The binder covers a mostly helical surface of its target, an N-deoxyribosyltransferase from an unclassified Caudoviricetes virus. Here the target's nonpolar Ala93, Val96, Leu99 and Leu100 lie among charged Asp92, Arg95 and Asp97, next to a loop carrying Ser103 and His104. All structures and binding outcomes below come from computation, and none has been measured.

Target sequence: MKIYISGKIAGDPDYKGKFARAAAQLERLGATVINPATAPEGLAKLDYMRICFAEMEAVDYVVFLPDWAESAGAKLERAWCDYVGVPTADWDAFRVDMLLRKSHGCTFRELLALEHPNAVDETCIGGCFGCPNTYGYEPKNKPCPHEHVHQREVKEVLCAACWDRIVPGSEALHNE

Starting 64-residue minibinder: GFPPEDLDEVVEAFIAYNRRRVRRGRPPAKEAVVVVSASGRRFRATPEDLDELYALAADRLLRQ

The predicted pose of the binder on its target:
Amino acid sequence: MKIYISGKIAGDPDYKGKFARAAAQLERLGATVINPATAPEGLAKLDYMRICFAEMEAVDYVVFLPDWAESAGAKLERAWCDYVGVPTADWDAFRVDMLLRKSHGCTFRELLALEHPNAVDETCIGGCFGCPNTYGYEPKNKPCPHEHVHQREVKEVLCAACWDRIVPGSEALHNE
Amino acid sequence: GFPPEDLDEVVEAFIAYNRRRVRRGRPPAKEAVVVVSASGRRFRATPEDLDELYALAADRLLRQ
Repeated sequence: MKIYISGKIAGDPDYKGKFARAAAQLERLGATVINPATAPEGLAKLDYMRICFAEMEAVDYVVFLPDWAESAGAKLERAWCDYVGVPTADWDAFRVDMLLRKSHGCTFRELLALEHPNAVDETCIGGCFGCPNTYGYEPKNKPCPHEHVHQREVKEVLCAACWDRIVPGSEALHNE
Repeated sequence: GFPPEDLDEVVEAFIAYNRRRVRRGRPPAKEAVVVVSASGRRFRATPEDLDELYALAADRLLRQ
């Protein structure tokens, strides 16, 4: 999962430390982190914003540090994400999500949302594109038990239940 | 807010609520939620309560 961190930089003399600690926490939870505090010094404000918007287009989530509302830049980033539909999360809510995924096994739907967020789509039967074996989460040599179900309403329920099964061995992800 | 004597029970109920939410693929709460503790007590968390509850929940989960 690719994450961009947004928060207060201007007016915080320890902003590089704050962002580095946040990035390290997310990396320990398995994320690939884009940390804007590592950008070169001496650029114009407009140049920083151009770089930051490009980075936010490349990530799966933009995570906002608790101080984000104190920052004109972070507020602008949040408004932009909300307008164009880039997924956002508050710092502590996102950490609770990630910690709960690591502390328990995950479903195939949760794994798909992490690795292929655009494949989670309510217009698809069962709420996801394809089946777990489409993505290599299960062997393709096992026939689908719902193969002969033709009624869409019934198939929707069965395919949703299929995606909500626990990924075998995912419990080991939170024993580290 | 919550009385100090209830915080532990509320936070545990909030963690259990979020565990079910994550397993169902639902986004974090942004509106008022009602959580039910192991003792059966009901707690209403307003949107203003959520920031503190998420911070306490994250802190507790990190210490386990």

Each candidate makes one swap in the parent sequence, the best binder design so far, and is compared with it.

## Candidate 1: Arg23Gln

Problem: Arg23, in the binder's first helix, hydrogen-bonds to target His104. What does Arg23Gln do?

Solution: Predicted affinity is essentially unchanged, and the parent sequence stays. Glutamine only grazes His104, so the hydrogen bond seems to contribute little.

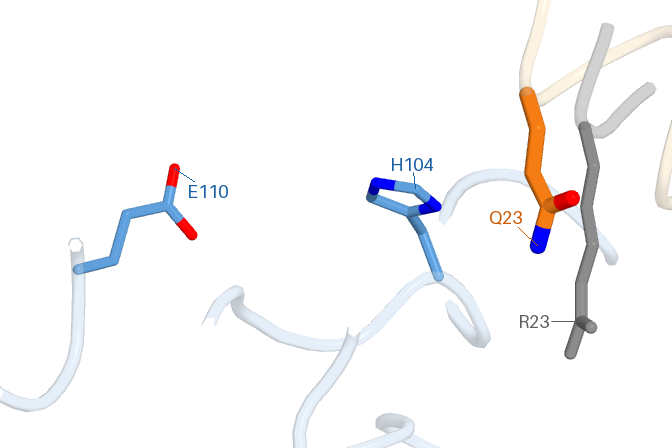
Arg23Gln near target His104 and Glu110, with the old side chain gray, the new one orange and target residues blue. The close-ups each come from a single predicted structure, whose polar contacts are dashed; some don't hold up in repeat predictions, and the text doesn't count them.

## Candidate 2: Val22Leu

Problem: The binder's neighboring Val22 rests against target Asp97, Leu100 and Arg101. How does Val22Leu fare?

Solution: Predicted affinity rises sharply, and this becomes the parent sequence. Leucine keeps those contacts and reaches target Glu110, probably filling the space better. The binder also shifts: its Asp59 forms a salt bridge with target Arg95, and its Asp51 no longer sits close to the like-charged target Asp90.

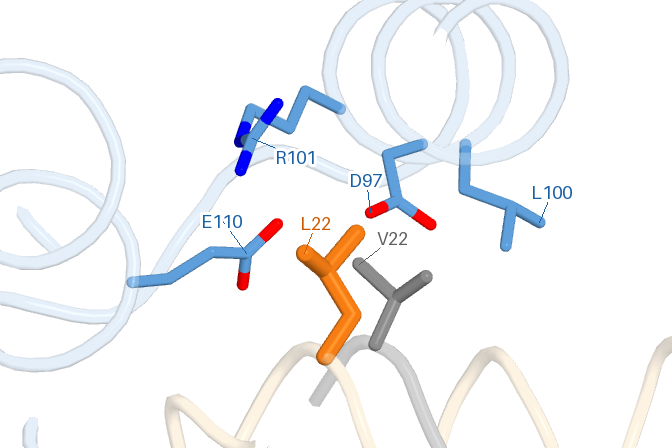
Val22Leu with target Asp97, Leu100, Arg101 and Glu110.

## Candidate 3: Leu61Val

Problem: Leu61, in the binder's second helix, lies against target Val96, Leu99 and Leu100. What follows from Leu61Val?

Solution: The candidate is far less likely to bind, by the model, and is dropped. No reliable pose emerges, but valine may be too short to reach this nonpolar patch.

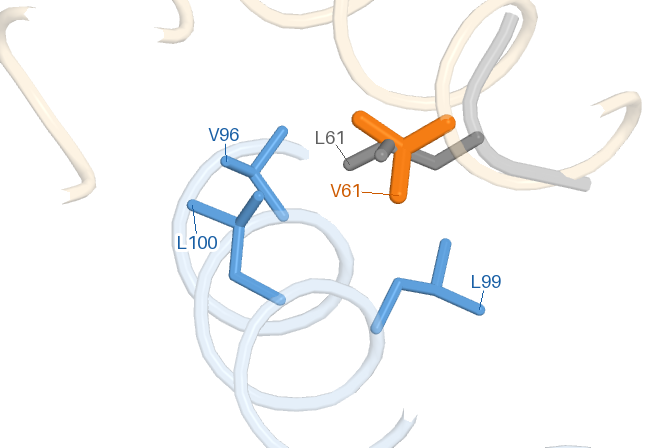
Leu61Val with target Val96, Leu99 and Leu100.

## Candidate 4: Arg26Lys

Problem: The binder's loop residue Arg26 forms a salt bridge with target Glu122. What is the effect of Arg26Lys?

Solution: The modelled interaction gets much weaker, so arginine stays. Lysine finds no stable partner, and binder Arg21 and Leu22 lose target Asp97, although binder Arg23 pairs with target Glu110. Arginine's reach and broad charged tip may matter beyond charge alone.

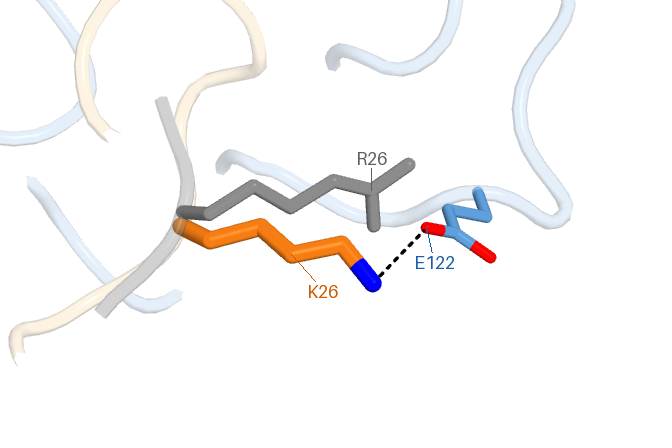
Arg26Lys with target Glu122.

## Candidate 5: Leu22Ser

Problem: Binder Leu22 touches target Asp97, Leu100, Arg101 and Glu110. What happens with Leu22Ser?

Solution: The swap is expected to reduce affinity and is discarded. Serine hydrogen-bonds to Asp97 but gives up the packing, and the salt bridges from binder Arg21 and Asp59 disappear. One polar bond apparently cannot replace leucine's bulk.

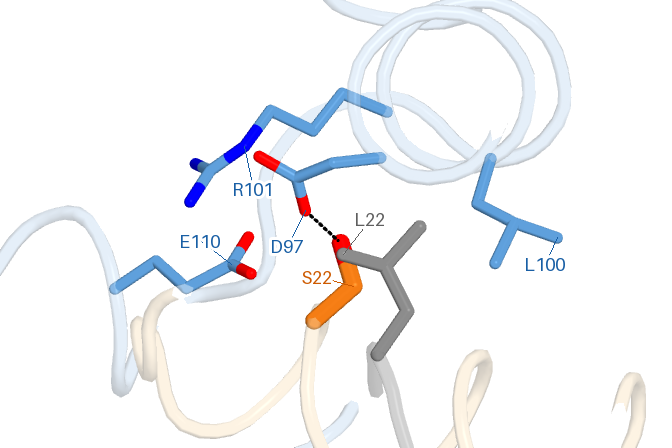
Leu22Ser with target Asp97, Leu100, Arg101 and Glu110.

## Candidate 6: Leu22Lys

Problem: Two of the target residues around binder Leu22, Asp97 and Glu110, are acidic. How does Leu22Lys compare?

Solution: It underperforms in silico, and leucine remains. Lysine keeps the same neighbors and adds a salt bridge to Glu110, so the contacts do not explain the decline. Partly burying a charge may cost more than the bridge returns.

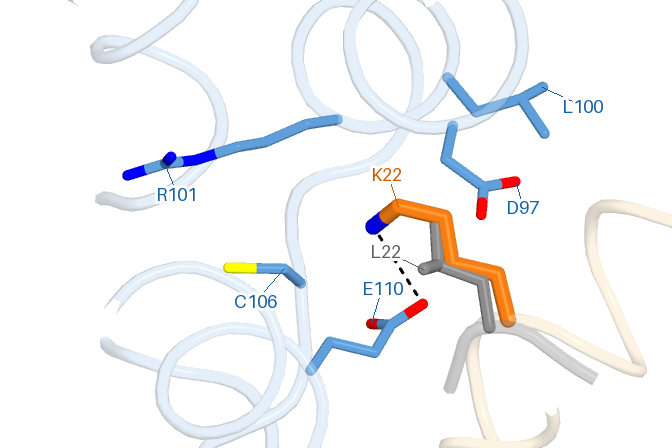
Leu22Lys with target Asp97, Leu100, Arg101, Cys106 and Glu110.

## Candidate 7: Arg21Asn

Problem: Arg21, in the binder's first helix, forms a salt bridge with target Asp97. What does Arg21Asn change?

Solution: Predicted affinity falls steeply, leaving the parent sequence in place. Asparagine makes no lasting target contact, presumably being too short and lacking the charge.

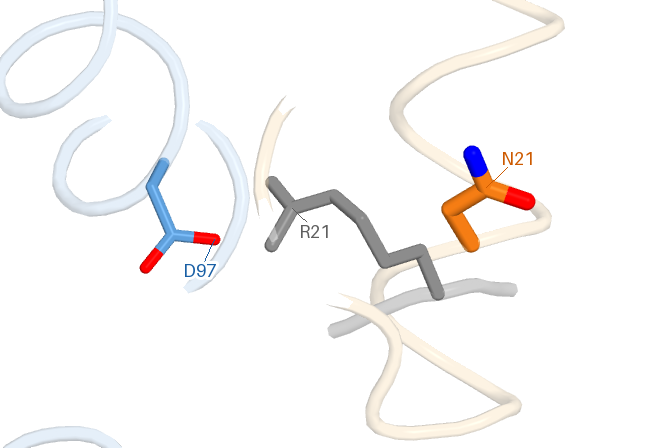
Arg21Asn with target Asp97.

## Candidate 8: Leu62Asp

Problem: Leu62, in the binder's second helix, leans on target Leu99. What comes of Leu62Asp?

Solution: The modelled interaction gets stronger, and Asp62 joins the parent sequence. Aspartate still touches Leu99 and adds a salt bridge to target Arg95, the likely source of the gain.

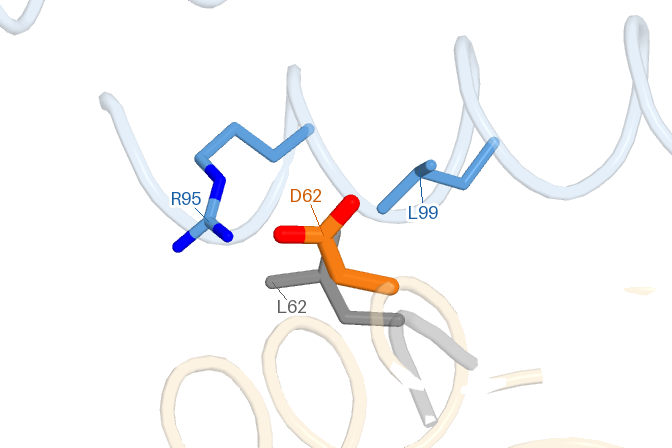
Leu62Asp with target Arg95 and Leu99.

## Candidate 9: Ile15Val

Problem: Ile15, in the binder's first helix, only brushes target Leu100. How does Ile15Val turn out?

Solution: It underperforms badly in silico and is set aside. Valine also brushes Leu100, but the binder shifts: its Arg21 and Leu22 lose target Asp97, and its Asp62 loses target Leu99. Isoleucine may help position the helices.

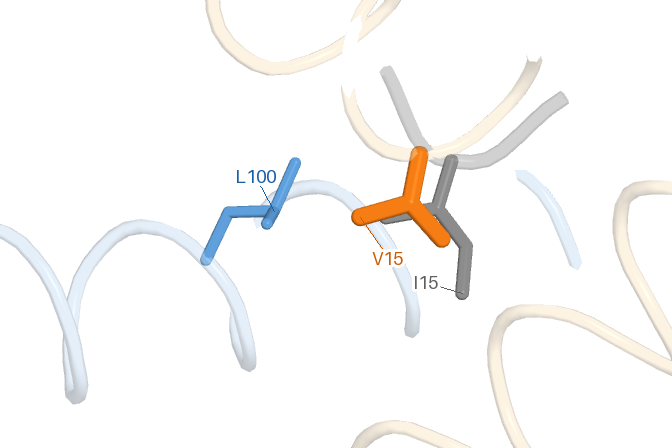
Ile15Val with target Leu100.

## Candidate 10: Tyr54Thr

Problem: Tyr54, in the binder's second helix, covers target Asp92, Ala93 and Val96. What does Tyr54Thr bring?

Solution: The swap is expected to enhance affinity and is carried forward. Threonine keeps only Asp92 and Ala93. Meanwhile, binder Arg19 moves its hydrogen bond from target His104 to Ser103, binder Arg23 leaves target Glu110, and both Leu22 and Arg23 settle against His104. Removing the ring may let the binder seat better.

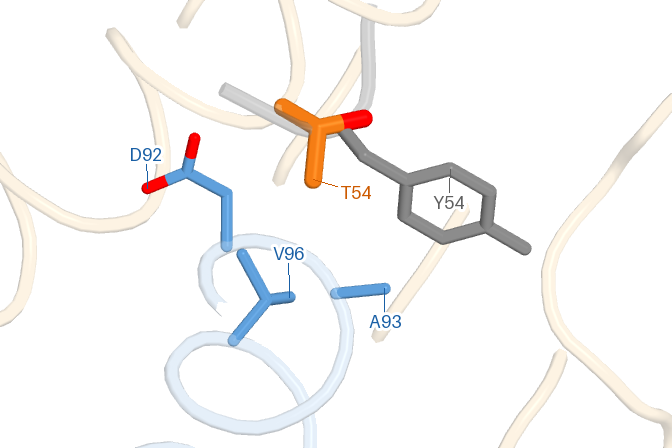
Tyr54Thr with target Asp92, Ala93 and Val96.

## Candidate 11: Leu61Met

Problem: Binder Leu61 still spans target Val96, Leu99 and Leu100. Where does Leu61Met lead?

Solution: Predicted affinity falls a long way, so leucine is kept. Methionine touches both leucines but misses Val96. Together with the valine result, this suggests that the patch needs leucine's shape as well as its nonpolar character.

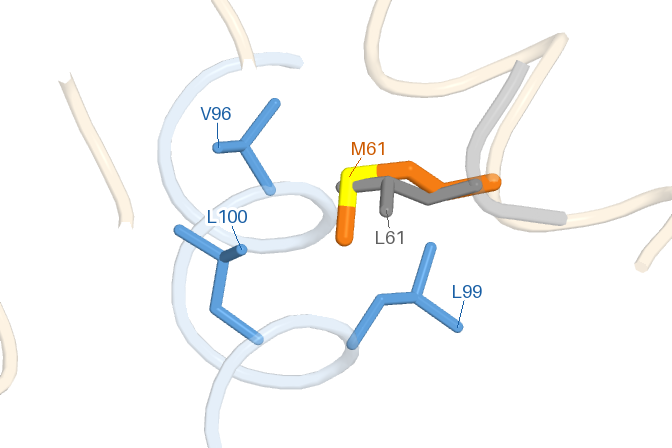
Leu61Met with target Val96, Leu99 and Leu100.

## Candidate 12: Arg21Met

Problem: Binder Arg21 pairs with target Asp97. What happens when Arg21Met puts a long, uncharged side chain there?

Solution: By the model, binding becomes much less likely, and the swap is rejected. Methionine holds no target residue, binder Leu22 loses Asp97, and binder Arg19 loses target Ser103. Length without charge seems insufficient.

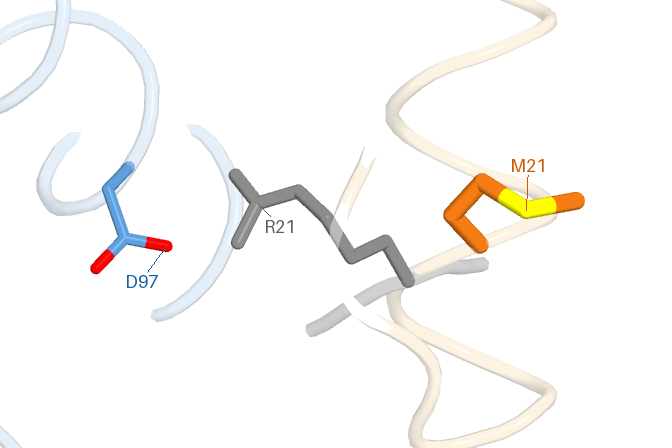
Arg21Met with target Asp97.

## Candidate 13: Ala55Glu

Problem: Ala55, in the binder's second helix, sits against target Asp92. What results from Ala55Glu?

Solution: The modelled interaction weakens greatly, and alanine stays. Glutamate places its negative charge beside Asp92, probably causing repulsion. Binder Leu22 and Arg23 also come away from target His104.

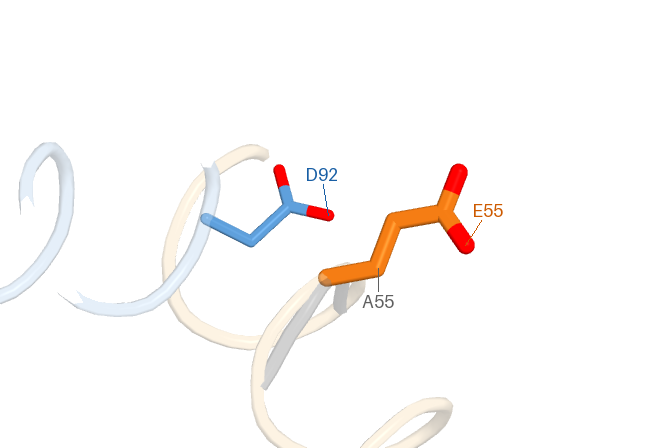
Ala55Glu with target Asp92, the old binder laid onto the new pose.

## Candidate 14: Arg21Gln

Problem: Binder Arg21 bridges to target Asp97. How does the polar, neutral swap Arg21Gln perform?

Solution: It is expected to reduce affinity severely and is not kept. Glutamine has no stable partner, and binder Asn18, Arg19 and Leu22 lose target Val96, Ser103 and Asp97, respectively. Every neutral replacement tried here forfeits the salt bridge, which points to the charge as the key.

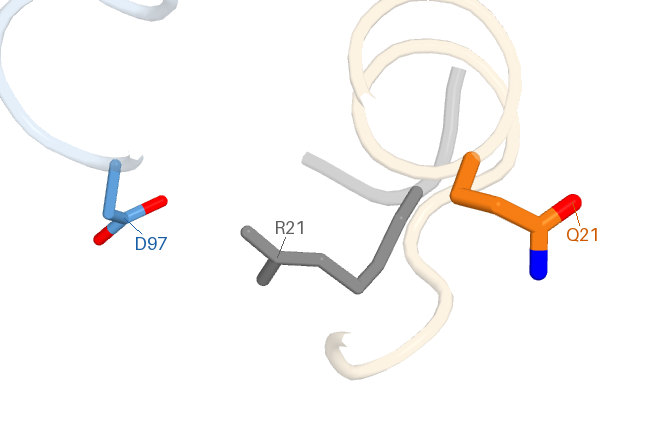
Arg21Gln with target Asp97.

## Candidate 15: Arg23Glu

Problem: Binder Arg23 now rests on target His104. What does the charge reversal Arg23Glu do?

Solution: Predicted affinity falls, and the parent sequence stands. Glutamate makes no persistent contact, while binder Arg19 and Leu22 lose target Ser103 and His104, respectively. Since glutamine was tolerated in the starting design, the trouble may be the added negative charge.

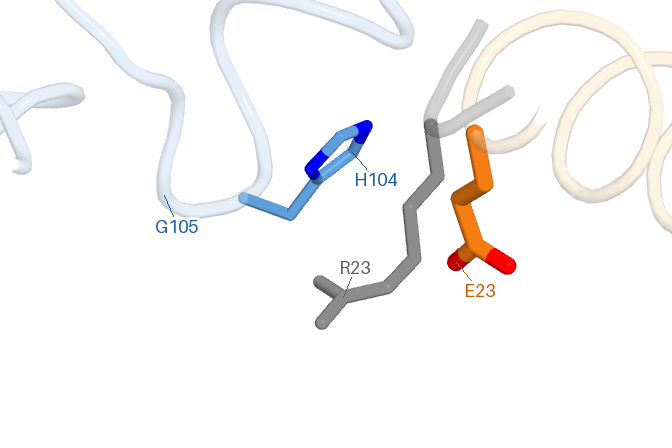
Arg23Glu with target His104 and Gly105.

## Candidate 16: Ala58Tyr

Problem: Ala58, in the binder's second helix, touches target Arg95. What is the outcome of Ala58Tyr?

Solution: This candidate heavily underperforms in silico and is dropped. The model cannot place it reliably, plausibly because the ring has no room between the binder's helix and the target.

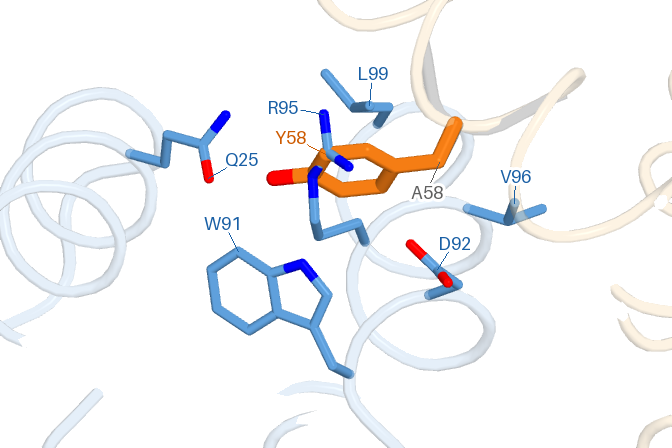
Ala58Tyr laid onto the earlier design's pose, with target Gln25, Trp91, Asp92, Arg95, Val96 and Leu99.

## Candidate 17: Arg20Tyr

Problem: Arg20, in the binder's first helix, has no regular target contact. How does Arg20Tyr fare?

Solution: Predicted affinity falls markedly, so arginine remains. Tyrosine has no partner either, yet binder Arg19 loses target Ser103 and binder Leu22 loses target His104. The contacts do not reveal why.

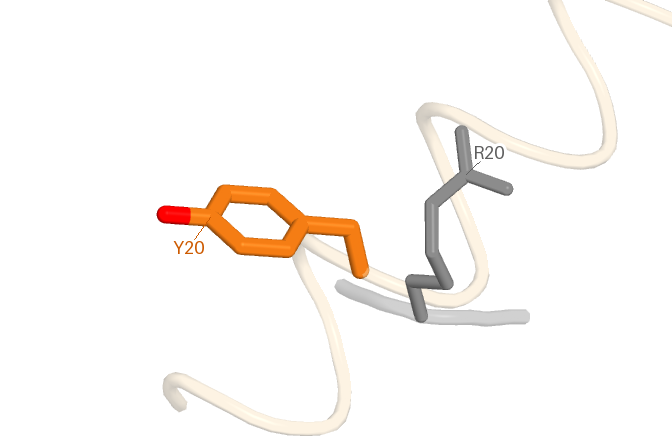
Arg20Tyr, with no target residue close enough to be drawn.

## What the target wants

The best design carries Val22Leu/Tyr54Thr/Leu62Asp. It has a confidently modelled interface and far outperforms the starting design in silico.

Final sequence: GFPPEDLDEVVEAFIAYNRRRLRRGRPPAKEAVVVVSASGRRFRATPEDLDELTALAADRLDRQ

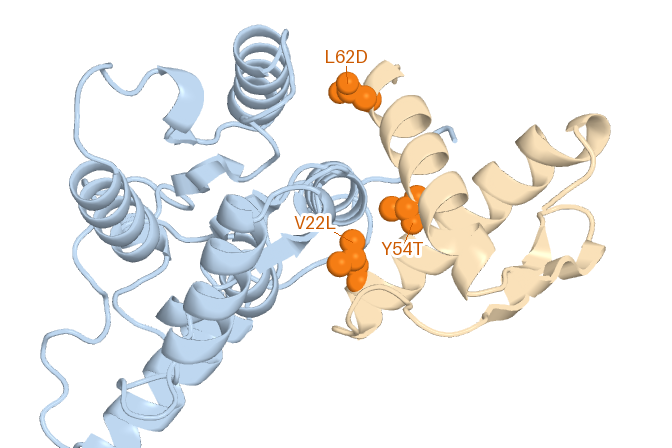
The final complex, with the target pale blue, the binder pale orange and side chains that differ from the start as orange spheres.

The predictions favor two leucine anchors on the binder: Leu61 against target Val96, Leu99 and Leu100, and Leu22 against target Asp97, Leu100, His104 and Leu114. Around them they favor complementary charges, with binder Arg21 meeting target Asp97, and binder Asp59 and Asp62 meeting target Arg95. Small side chains suit binder positions 54, 55 and 58, which face the target's Asp92, Ala93 and Arg95.

The predictions argue against a neutral residue at binder position 21, a polar one at 22, glutamate at 23 or 55, a large ring at 58, and even similar nonpolar substitutes at 61. They also favor keeping binder Ile15, Arg20 and Arg26, although none makes a firm target contact in the final model.